Side-chain changes in a minibinder against an anti-sigma factor antagonist

The target was an anti-sigma factor antagonist from Phycisphaerae.

Target sequence: MSELRTSTEMVPSARVEGDALVLSVRGEIDLHNSPELRTEVLDLLNKQSPKRLILNLGQVPYMDSSAIAVLVESLQKVRKSGGRVLLTDLQPRVKSLLEIARLGSIFVICKDEAEALTK

Starting binder sequence: MTEEEFLKFLELWSEIMEDLIDFALSVLNIVEYEYNEAKKYGLSEERKEQFLIQLRAIRRFLDKYSEEIPETEEMKEIRKMLKKLLKELEQ

Predicted structure:
Amino acid sequence: MSELRTSTEMVPSARVEGDALVLSVRGEIDLHNSPELRTEVLDLLNKQSPKRLILNLGQVPYMDSSAIAVLVESLQKVRKSGGRVLLTDLQPRVKSLLEIARLGSIFVICKDEAEALTK
Amino acid sequence: MTEEEFLKFLELWSEIMEDLIDFALSVLNIVEYEYNEAKKYGLSEERKEQFLIQLRAIRRFLDKYSEEIPETEEMKEIRKMLKKLLKELEQ
């Protein structure tokens, strides 16, 4: 396990465990602050090139379509190297949003990070 | 995020989705859901502008790729919903 420095309050922690990059995300994510999240996630993906991007959304009570777009762009980037994106600890509103968006099949939805790390 | 940046996200998102109609419906349903929730708590000018950016980018996407998207009854409903939301927000 290797802890990484992060640049934003929106990503309070990042670490590497094997081939996984594990990020915690915090706060309400909307059109105003999603570019900041995007920049940090893409920078970390560029440096680590993981097979699994694990996003713990346990501290994210709200997302809009701009936040979803960041998740989708992250998925596209990880898929270029044959990887996957796993989402964990979803709060009810974010879970509902992903169901409305019909995106449940393109992300791996896990209860928590421990489950995501077994996949 | 600007309208142009969001349009680029829509293009990336559409490449992952296998069906452009399913994509258009998914994106519009998200925006409609969040708009209706926001209205319950008072729609700030900042939030209104955010929805306008998203909806205008969706309109531009649909116009740009119109020849690739079959004009089904589902697609007609998507355009009708988009027009309605834009009209409400641009008032």
């Amino acid at each position: 396990m290797s802890e990484l420095r992060t640049s934003t309050e929106m990503v309070p922690s990042a670490r590497v465990e094997g081939d996984a990059l594990v990020l915690s995300v915090r706060g309400e994510i909307d059109l105003h602050n999603s570019p900041e999240l995007r920049t940090e996630v893409l920078d970390l993906l560029n440096k680590q090139s993981p097979k699994r991007l694990i996003l713990n959304l346990g501290q994210v009570p709200y997302m809009d379509s701009s936040a979803i777009a960041v998740l989708v762009e992250s998925l596209q980037k990880v898929r270029k190297s044959g990887g996957r994106v796993l989402l964990t600890d979803l709060q009810p509103r974010v879970k509902s949003l992903l169901e409305i968006a019909r995106l449940g099949s393109i992300f791996v939805i896990c209860k928590d990070e421990a489950e995501a790390l077994t996949k | 995020m600007t309208e142009e940046e969001f349009l680029k996200f829509l293009e990336l998102w559409s490449e992952i989705m296998e069906d452009l109609i399913d994509f258009a419906l998914s994106v519009l349903n998200i925006v409609e859901y969040e708009y209706n929730e926001a209205k319950k708590y008072g729609l700030s000018e900042e939030r209104k502008e955010q929805f306008l950016i998203q909806l205008r980018a969706i309109r531009r996407f649909l116009d740009k790729y119109s020849e690739e998207i079959p004009e089904t009854e589902e697609m007609k409903e998507i355009r009708k919903m988009l027009k309605k939301l834009l009209k409400e927000l641009e008032q």

Nothing here rests on measured binding; every structure and every effect is a prediction.

The first design made the change W13Y in helix 1 of the binder, where the tryptophan lay against the target's I68, V72 and L103. As a result, predicted affinity fell, and the starting sequence remained the working design. The variant could not be placed on the target with confidence, so its contacts were unknown. Tyrosine is smaller and more polar than tryptophan, and probably covered this hydrophobic patch less well.

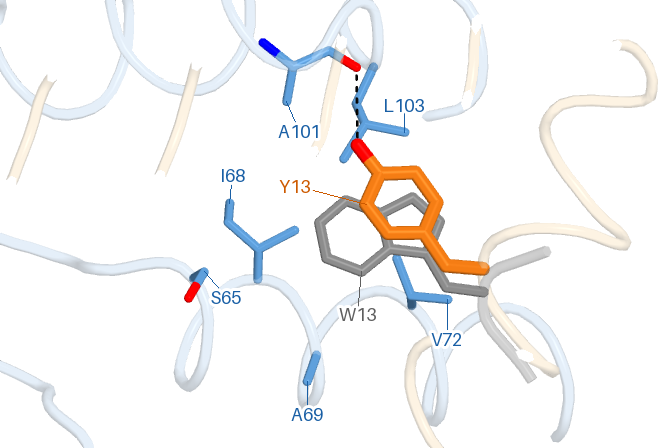
W13Y with target residues I68, V72 and L103, showing the old side chain in gray, the new one in orange and the target's residues in blue. In every panel, a dashed line is a polar contact in that particular model; the text goes by what most predictions agree on, which may be fewer bonds.

E34W replaced a helix 2 glutamate that touched and hydrogen-bonded to the target's Y62 and formed a salt bridge with its R93. What the change did, basically, was leave predicted binding as it was, and it was not kept. The tryptophan spread over target residues Y62, M63, D64, R93 and L97 and hydrogen-bonded to the M63 backbone. The binder's E37 took up a salt bridge with target R93, but its E46 came near the like-charged target D30 and its E15 lost a hydrogen bond to target Q76. The added packing may have been offset by these polar costs.

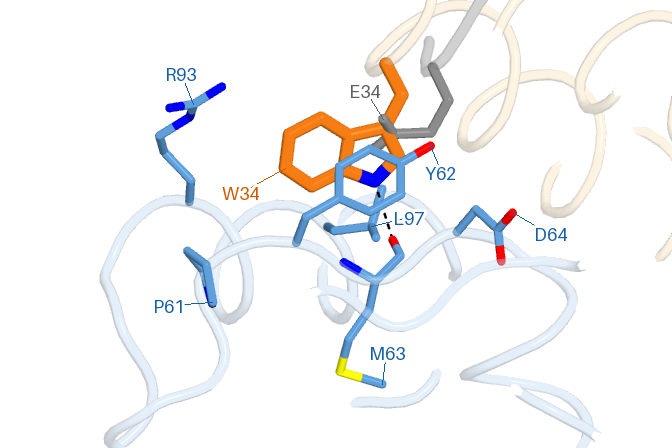
E34W with target residues Y62, M63, D64, R93 and L97.

In helix 3, I53R put an arginine in place of an isoleucine that rested on the target's L31. Per the model, binding moved downward relative to the working design, and the change was dropped. No reliable bound arrangement emerged. A long, charged side chain was presumably a poor partner for the target's leucine.

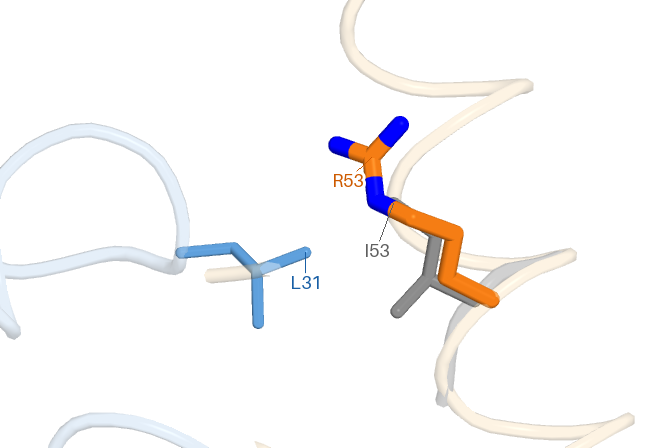
I53R beside target L31, with the variant laid onto the earlier design's pose.

R47D reversed the charge of a helix 3 residue that hydrogen-bonded to the target's Y62. Predicted affinity was neither gained nor lost as a result, and the arginine stayed. The shorter aspartate made no lasting contact with the target, and the binder's M1, F6 and F9 lost some of their packing. The hydrogen bond from position 47 appeared to be dispensable.

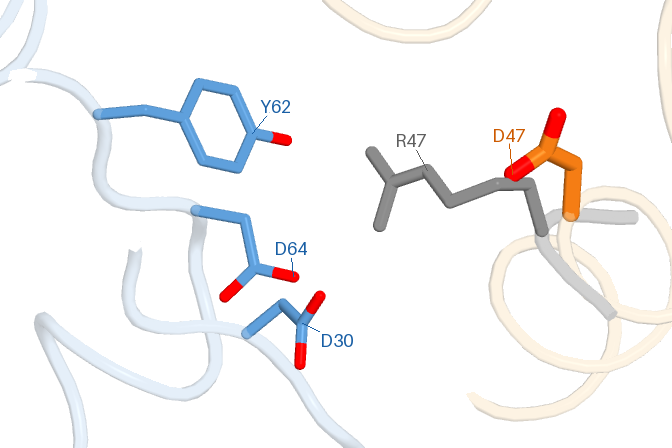
R47D with target residues D30, Y62 and D64.

L25R changed a helix 2 leucine that only grazed the target's R102. Its effect was to boost predicted binding, and the variant became the working design. The arginine itself held no steady contact with the target. Elsewhere, binder W13 gained contact with target A69, binder Q50 reached target D30, and binder Q54 formed a hydrogen bond to target D64. A polar residue may have suited this edge position or let the binder settle differently, but the local contacts did not explain the gain.

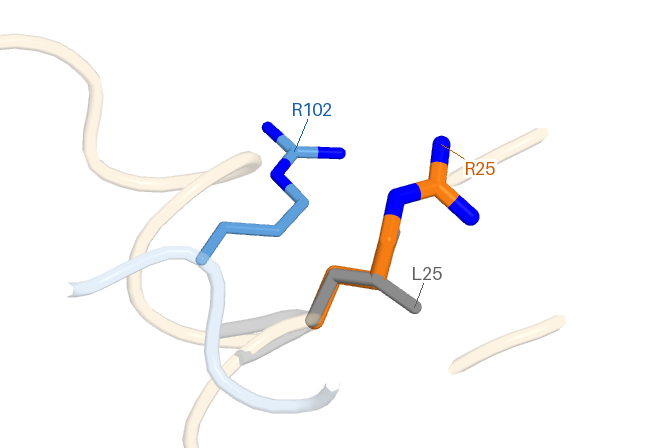
L25R beside target R102.

E15N removed the charge from a helix 1 residue that was then in marginal contact with the target's Q76. In the model, binding moved neither up nor down from the working design, which kept its glutamate. The asparagine found no regular partner, and the salt bridge between binder D22 and target R102 disappeared. Neither interaction seemed to count for much.

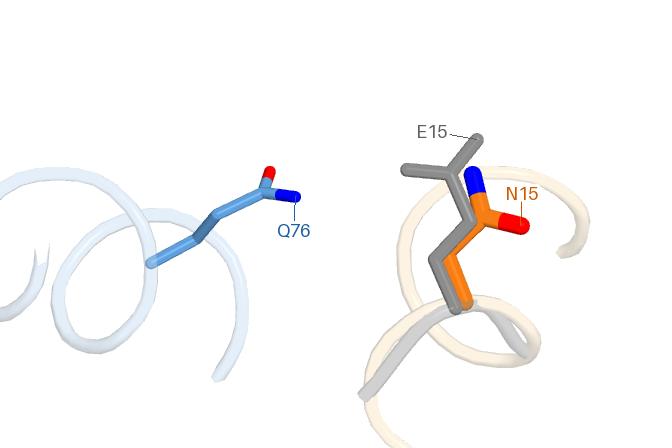
E15N beside target Q76.

Y33K exchanged a helix 2 tyrosine, which leaned on the target's I100, for lysine. As a result, the binder lost predicted affinity, and the change was discarded. The lysine still reached target I100, but binder S26 lost its hydrogen bond to the backbone of target A101. Binder E34 also stopped packing against target Y62 and came near the like-charged target D64. The broad aromatic ring probably seated this helix in a way that a flexible, charged chain could not.

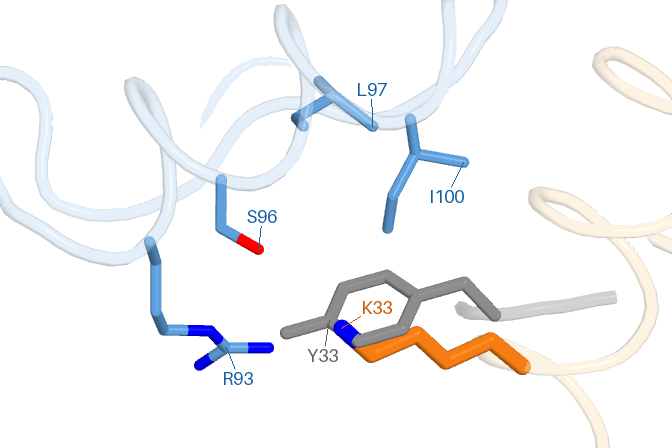
Y33K with target residues R93, S96, L97 and I100.

E46T altered a helix 3 glutamate that brushed the target's H32. This basically left predicted binding where it had been, and it was not carried forward. The threonine had no persistent target contact. The salt bridge from binder D22 to target R102 and the hydrogen bond from binder Q54 to target D64 were both lost, suggesting that neither was essential.

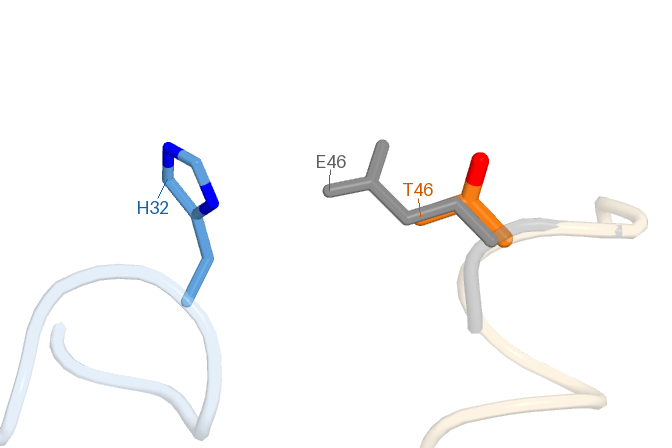
E46T beside target H32.

F6K placed a lysine in helix 1 where a phenylalanine lay across the target's S65 and S66. Per the model, binding moved sharply downward relative to the working design, and the phenylalanine was retained. The prediction gave no trustworthy position for this variant. Serines are polar, but their small size can let a flat ring sit close against a helix. Lysine likely gave up that fit while bringing a charge into the interface.

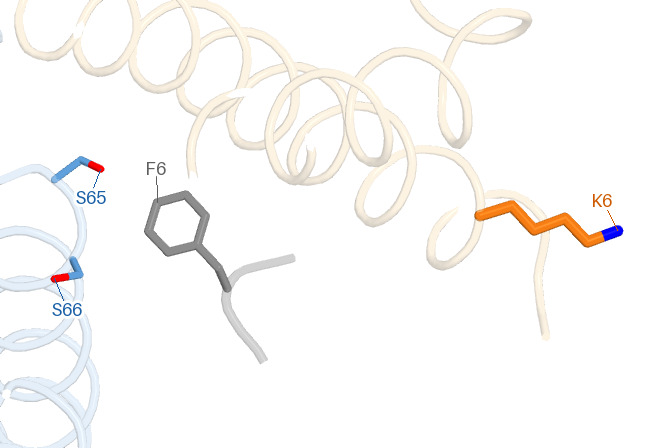
F6K with target residues S65 and S66, with the variant laid onto the earlier design's pose.

Q54R replaced a helix 3 glutamine that touched the target's L31 and hydrogen-bonded to its D64 and S65. The change cost predicted affinity and was set aside. The arginine only skimmed target L31, D64, S65 and S66, forming no salt bridge despite the nearby aspartate. Binder W13 and I16 also lost contact with target A69 and Q76, respectively. Arginine was probably too long to reproduce the glutamine's hydrogen bonds.

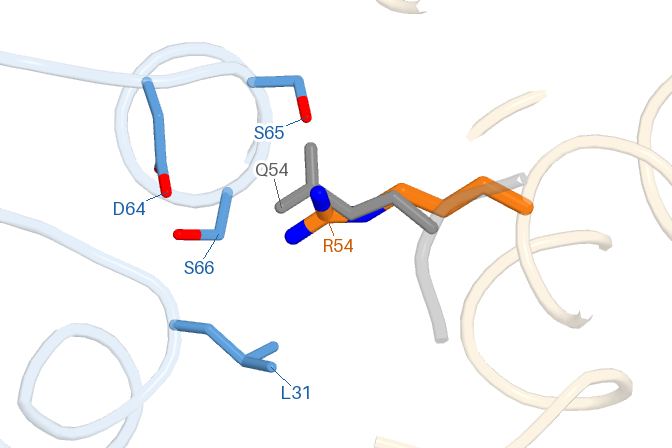
Q54R with target residues L31, D64, S65 and S66.

E46L returned to the binder glutamate at the fringe of the target's H32. What it did, in effect, was leave modelled binding unchanged, so the working design stood. The leucine did settle against the histidine, while binder Q54 lost its hydrogen bond to target D64. With glutamate, threonine and leucine faring alike, position 46 appeared to be peripheral.

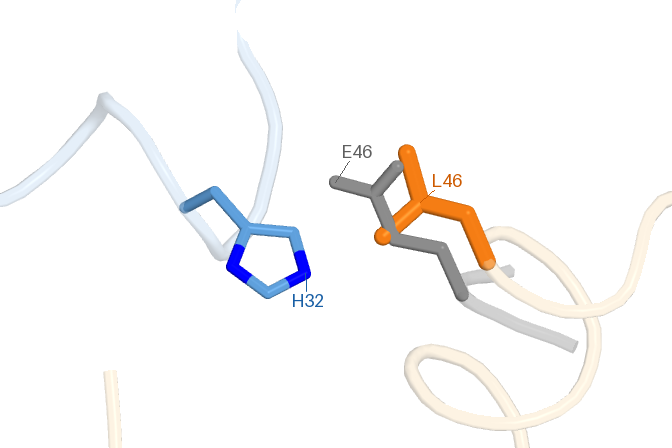
E46L beside target H32.

Q54L put a hydrophobic residue in place of the glutamine that touched target L31 and hydrogen-bonded to target D64 and S65. Computed binding moved downward from the working design, and the glutamine stayed. The leucine kept the contact with target L31 but could form neither hydrogen bond, and the binder's M1, F6 and W13 lost some packing. Together with Q54R, this suggested that the site needed a polar group at the proper reach, especially for target S65.

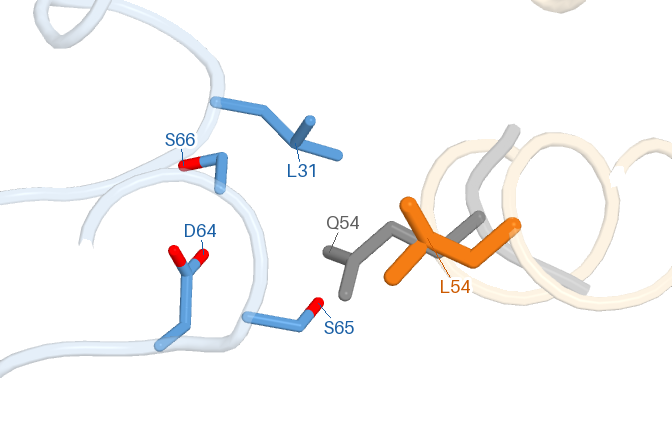
Q54L with target residues L31, D64, S65 and S66.

S26V changed a helix 2 serine that sat against the target's A101 and hydrogen-bonded to its backbone. As a result, predicted affinity was neither gained nor lost, and the change was not adopted. The valine lacked that hydrogen bond but touched both A101 and R102 of the target, and binder L12 gained a backbone hydrogen bond to target Q76. The new contacts may have made up for the missing hydroxyl.

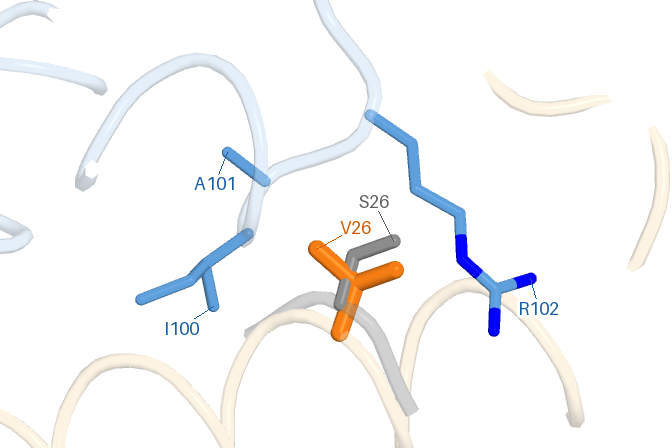
S26V with target residues I100, A101 and R102.

L12I swapped a helix 1 leucine, lying against the target's E73 and Q76, for its isomer. What this did was boost predicted binding, and it joined L25R in the working design. The isoleucine touched the same target residues, while binder Q50 lost contact with target D30, so the contacts offered no clear explanation. Branching closer to the backbone may have given a better fit against the target helix.

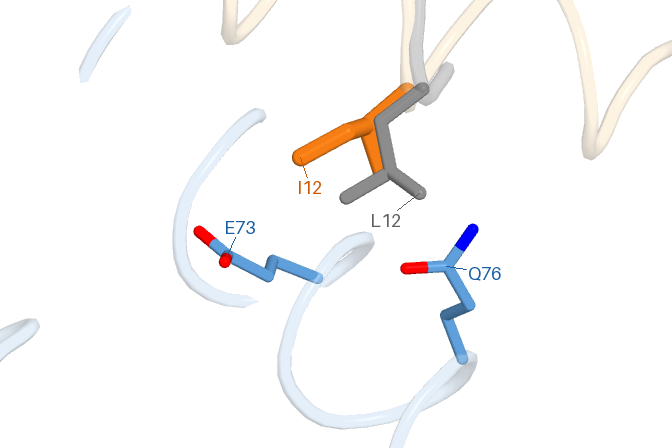
L12I with target residues E73 and Q76.

M17R replaced a helix 1 methionine that scarcely reached the target's A101. Per the model, binding moved downward against the working design, and the change was rejected. The arginine hydrogen-bonded to the backbone of target A101 but brought its positive charge close to target R102. Repulsion, or the cost of partly burying a charge, probably outweighed the new bond.

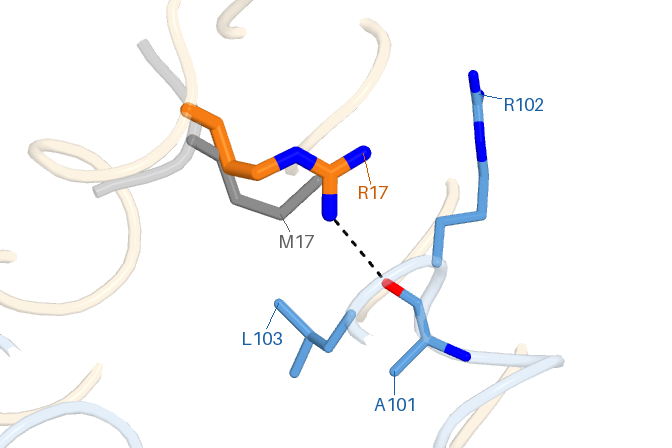
M17R with target residues A101, R102 and L103.

Q50M changed a helix 3 glutamine in contact with the target's L31. It brought neither a gain nor a loss of predicted affinity and was left out. The methionine stretched along target D30, L31 and H32. Wider contact with this loop apparently added little, much as with E46L.

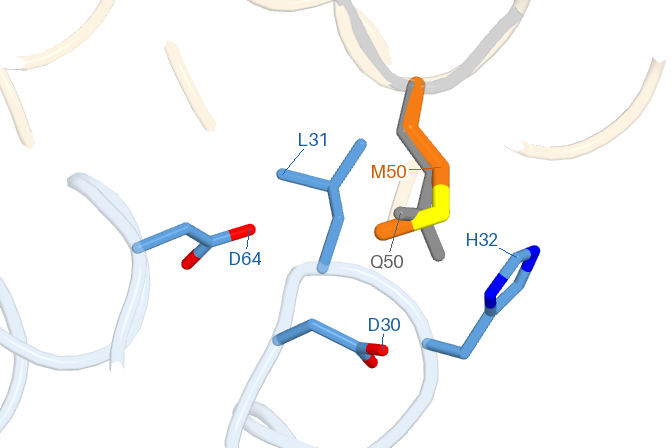
Q50M with target residues D30, L31, H32 and D64.

F9L put a smaller side chain in helix 1 where a phenylalanine met the target's R38, A69 and V70. What the change did was boost predicted binding by a large margin, and it was added to the working design. The leucine kept target R38 and A69 and touched E73 in place of V70. The binder's M1, M17 and E37 gained contacts with the target's S34, L103 and R93, respectively, while binder E15 lost a hydrogen bond to target Q76. These scattered gains suggested that the bulky ring had kept the binder from seating closely.

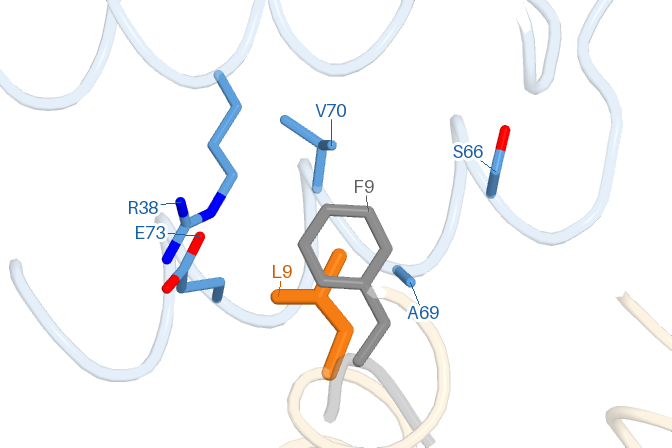
F9L with target residues R38, A69, V70 and E73.

V27A trimmed a helix 2 valine that made only glancing contact with the target's S65. Modelled binding moved neither up nor down relative to the working design, and the valine remained. The alanine had no stable target contact, although binder R47 gained a salt bridge with target E28 and packing against target Y62, and binder Q54 came against target D64. The valine seemed to contribute little directly.

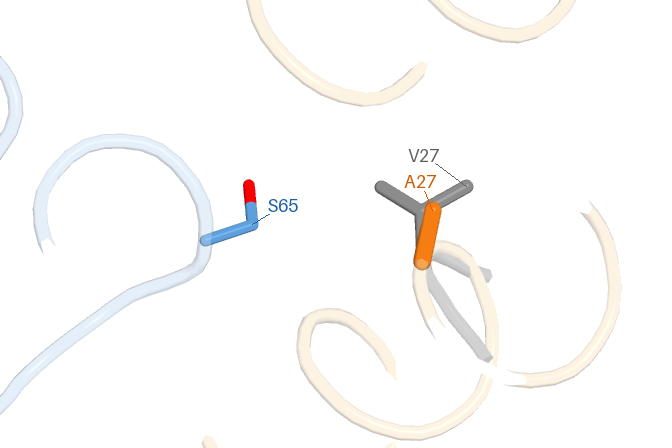
V27A beside target S65.

E15N was tried again, now alongside L12I and F9L, with the glutamate only just reaching the target's Q76. Predicted affinity was again neither gained nor lost, and the change was not kept. The asparagine made no consistent contact, and binder M1 lost touch with target S34. The similar result in both backgrounds pointed to a minor role for position 15.

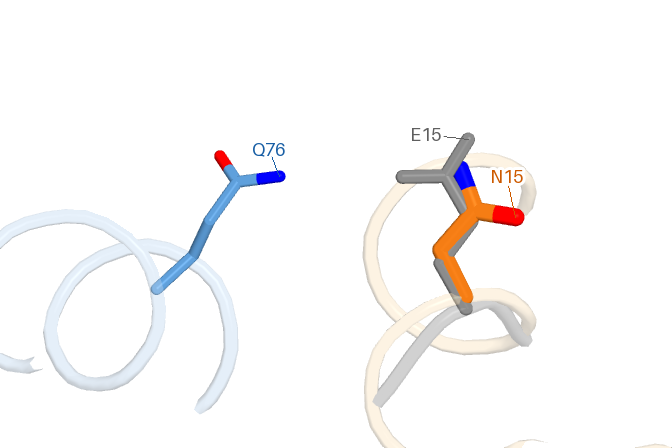
E15N beside target Q76.

The best design overall was F9L/L12I/L25R. It was predicted to bind far better than the starting sequence, and its interface was modelled with confidence.

Final binder sequence: MTEEEFLKLLEIWSEIMEDLIDFARSVLNIVEYEYNEAKKYGLSEERKEQFLIQLRAIRRFLDKYSEEIPETEEMKEIRKMLKKLLKELEQ

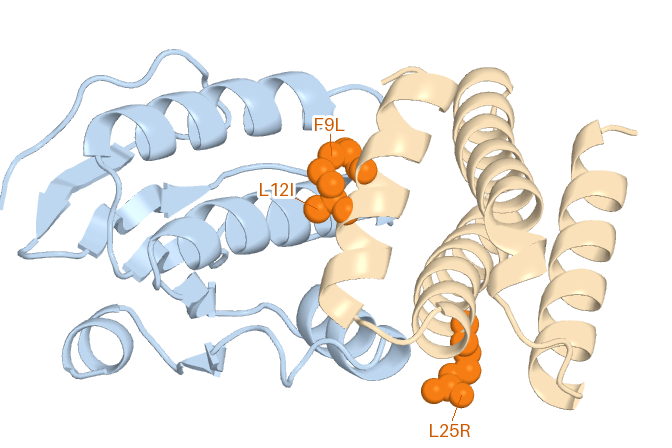
The whole final complex, with the target in pale blue, the binder in pale orange and the side chains of F9L/L12I/L25R as orange spheres.

Taken together, the predictions favored well-fitted hydrophobic side chains on binder helix 1, facing the target helix that runs from S65 to Q76. That meant phenylalanine at position 6, tryptophan at 13, isoleucine at 12 and, with the largest gain, leucine in place of phenylalanine at 9. Elsewhere they favored tyrosine at 33 against target L97 and I100, isoleucine at 53 against target L31, and glutamine at 54 to hydrogen-bond with target S65. The binder's M1 and I30 also made broad contact but were never varied. Binder positions 15, 26, 27, 34, 46, 47 and 50 tolerated the changes tried, and extra contacts there brought no predicted benefit.

The changes to avoid, by these predictions, were lysine or arginine in place of the packing residues at binder positions 6, 17, 33 and 53, a smaller and more polar ring at 13, and replacements at 54 that gave up its hydrogen bonds. Positive charge had to be judged site by site. Arginine was favored at the edge position 25, even though it lay near the target's R102 in the final complex.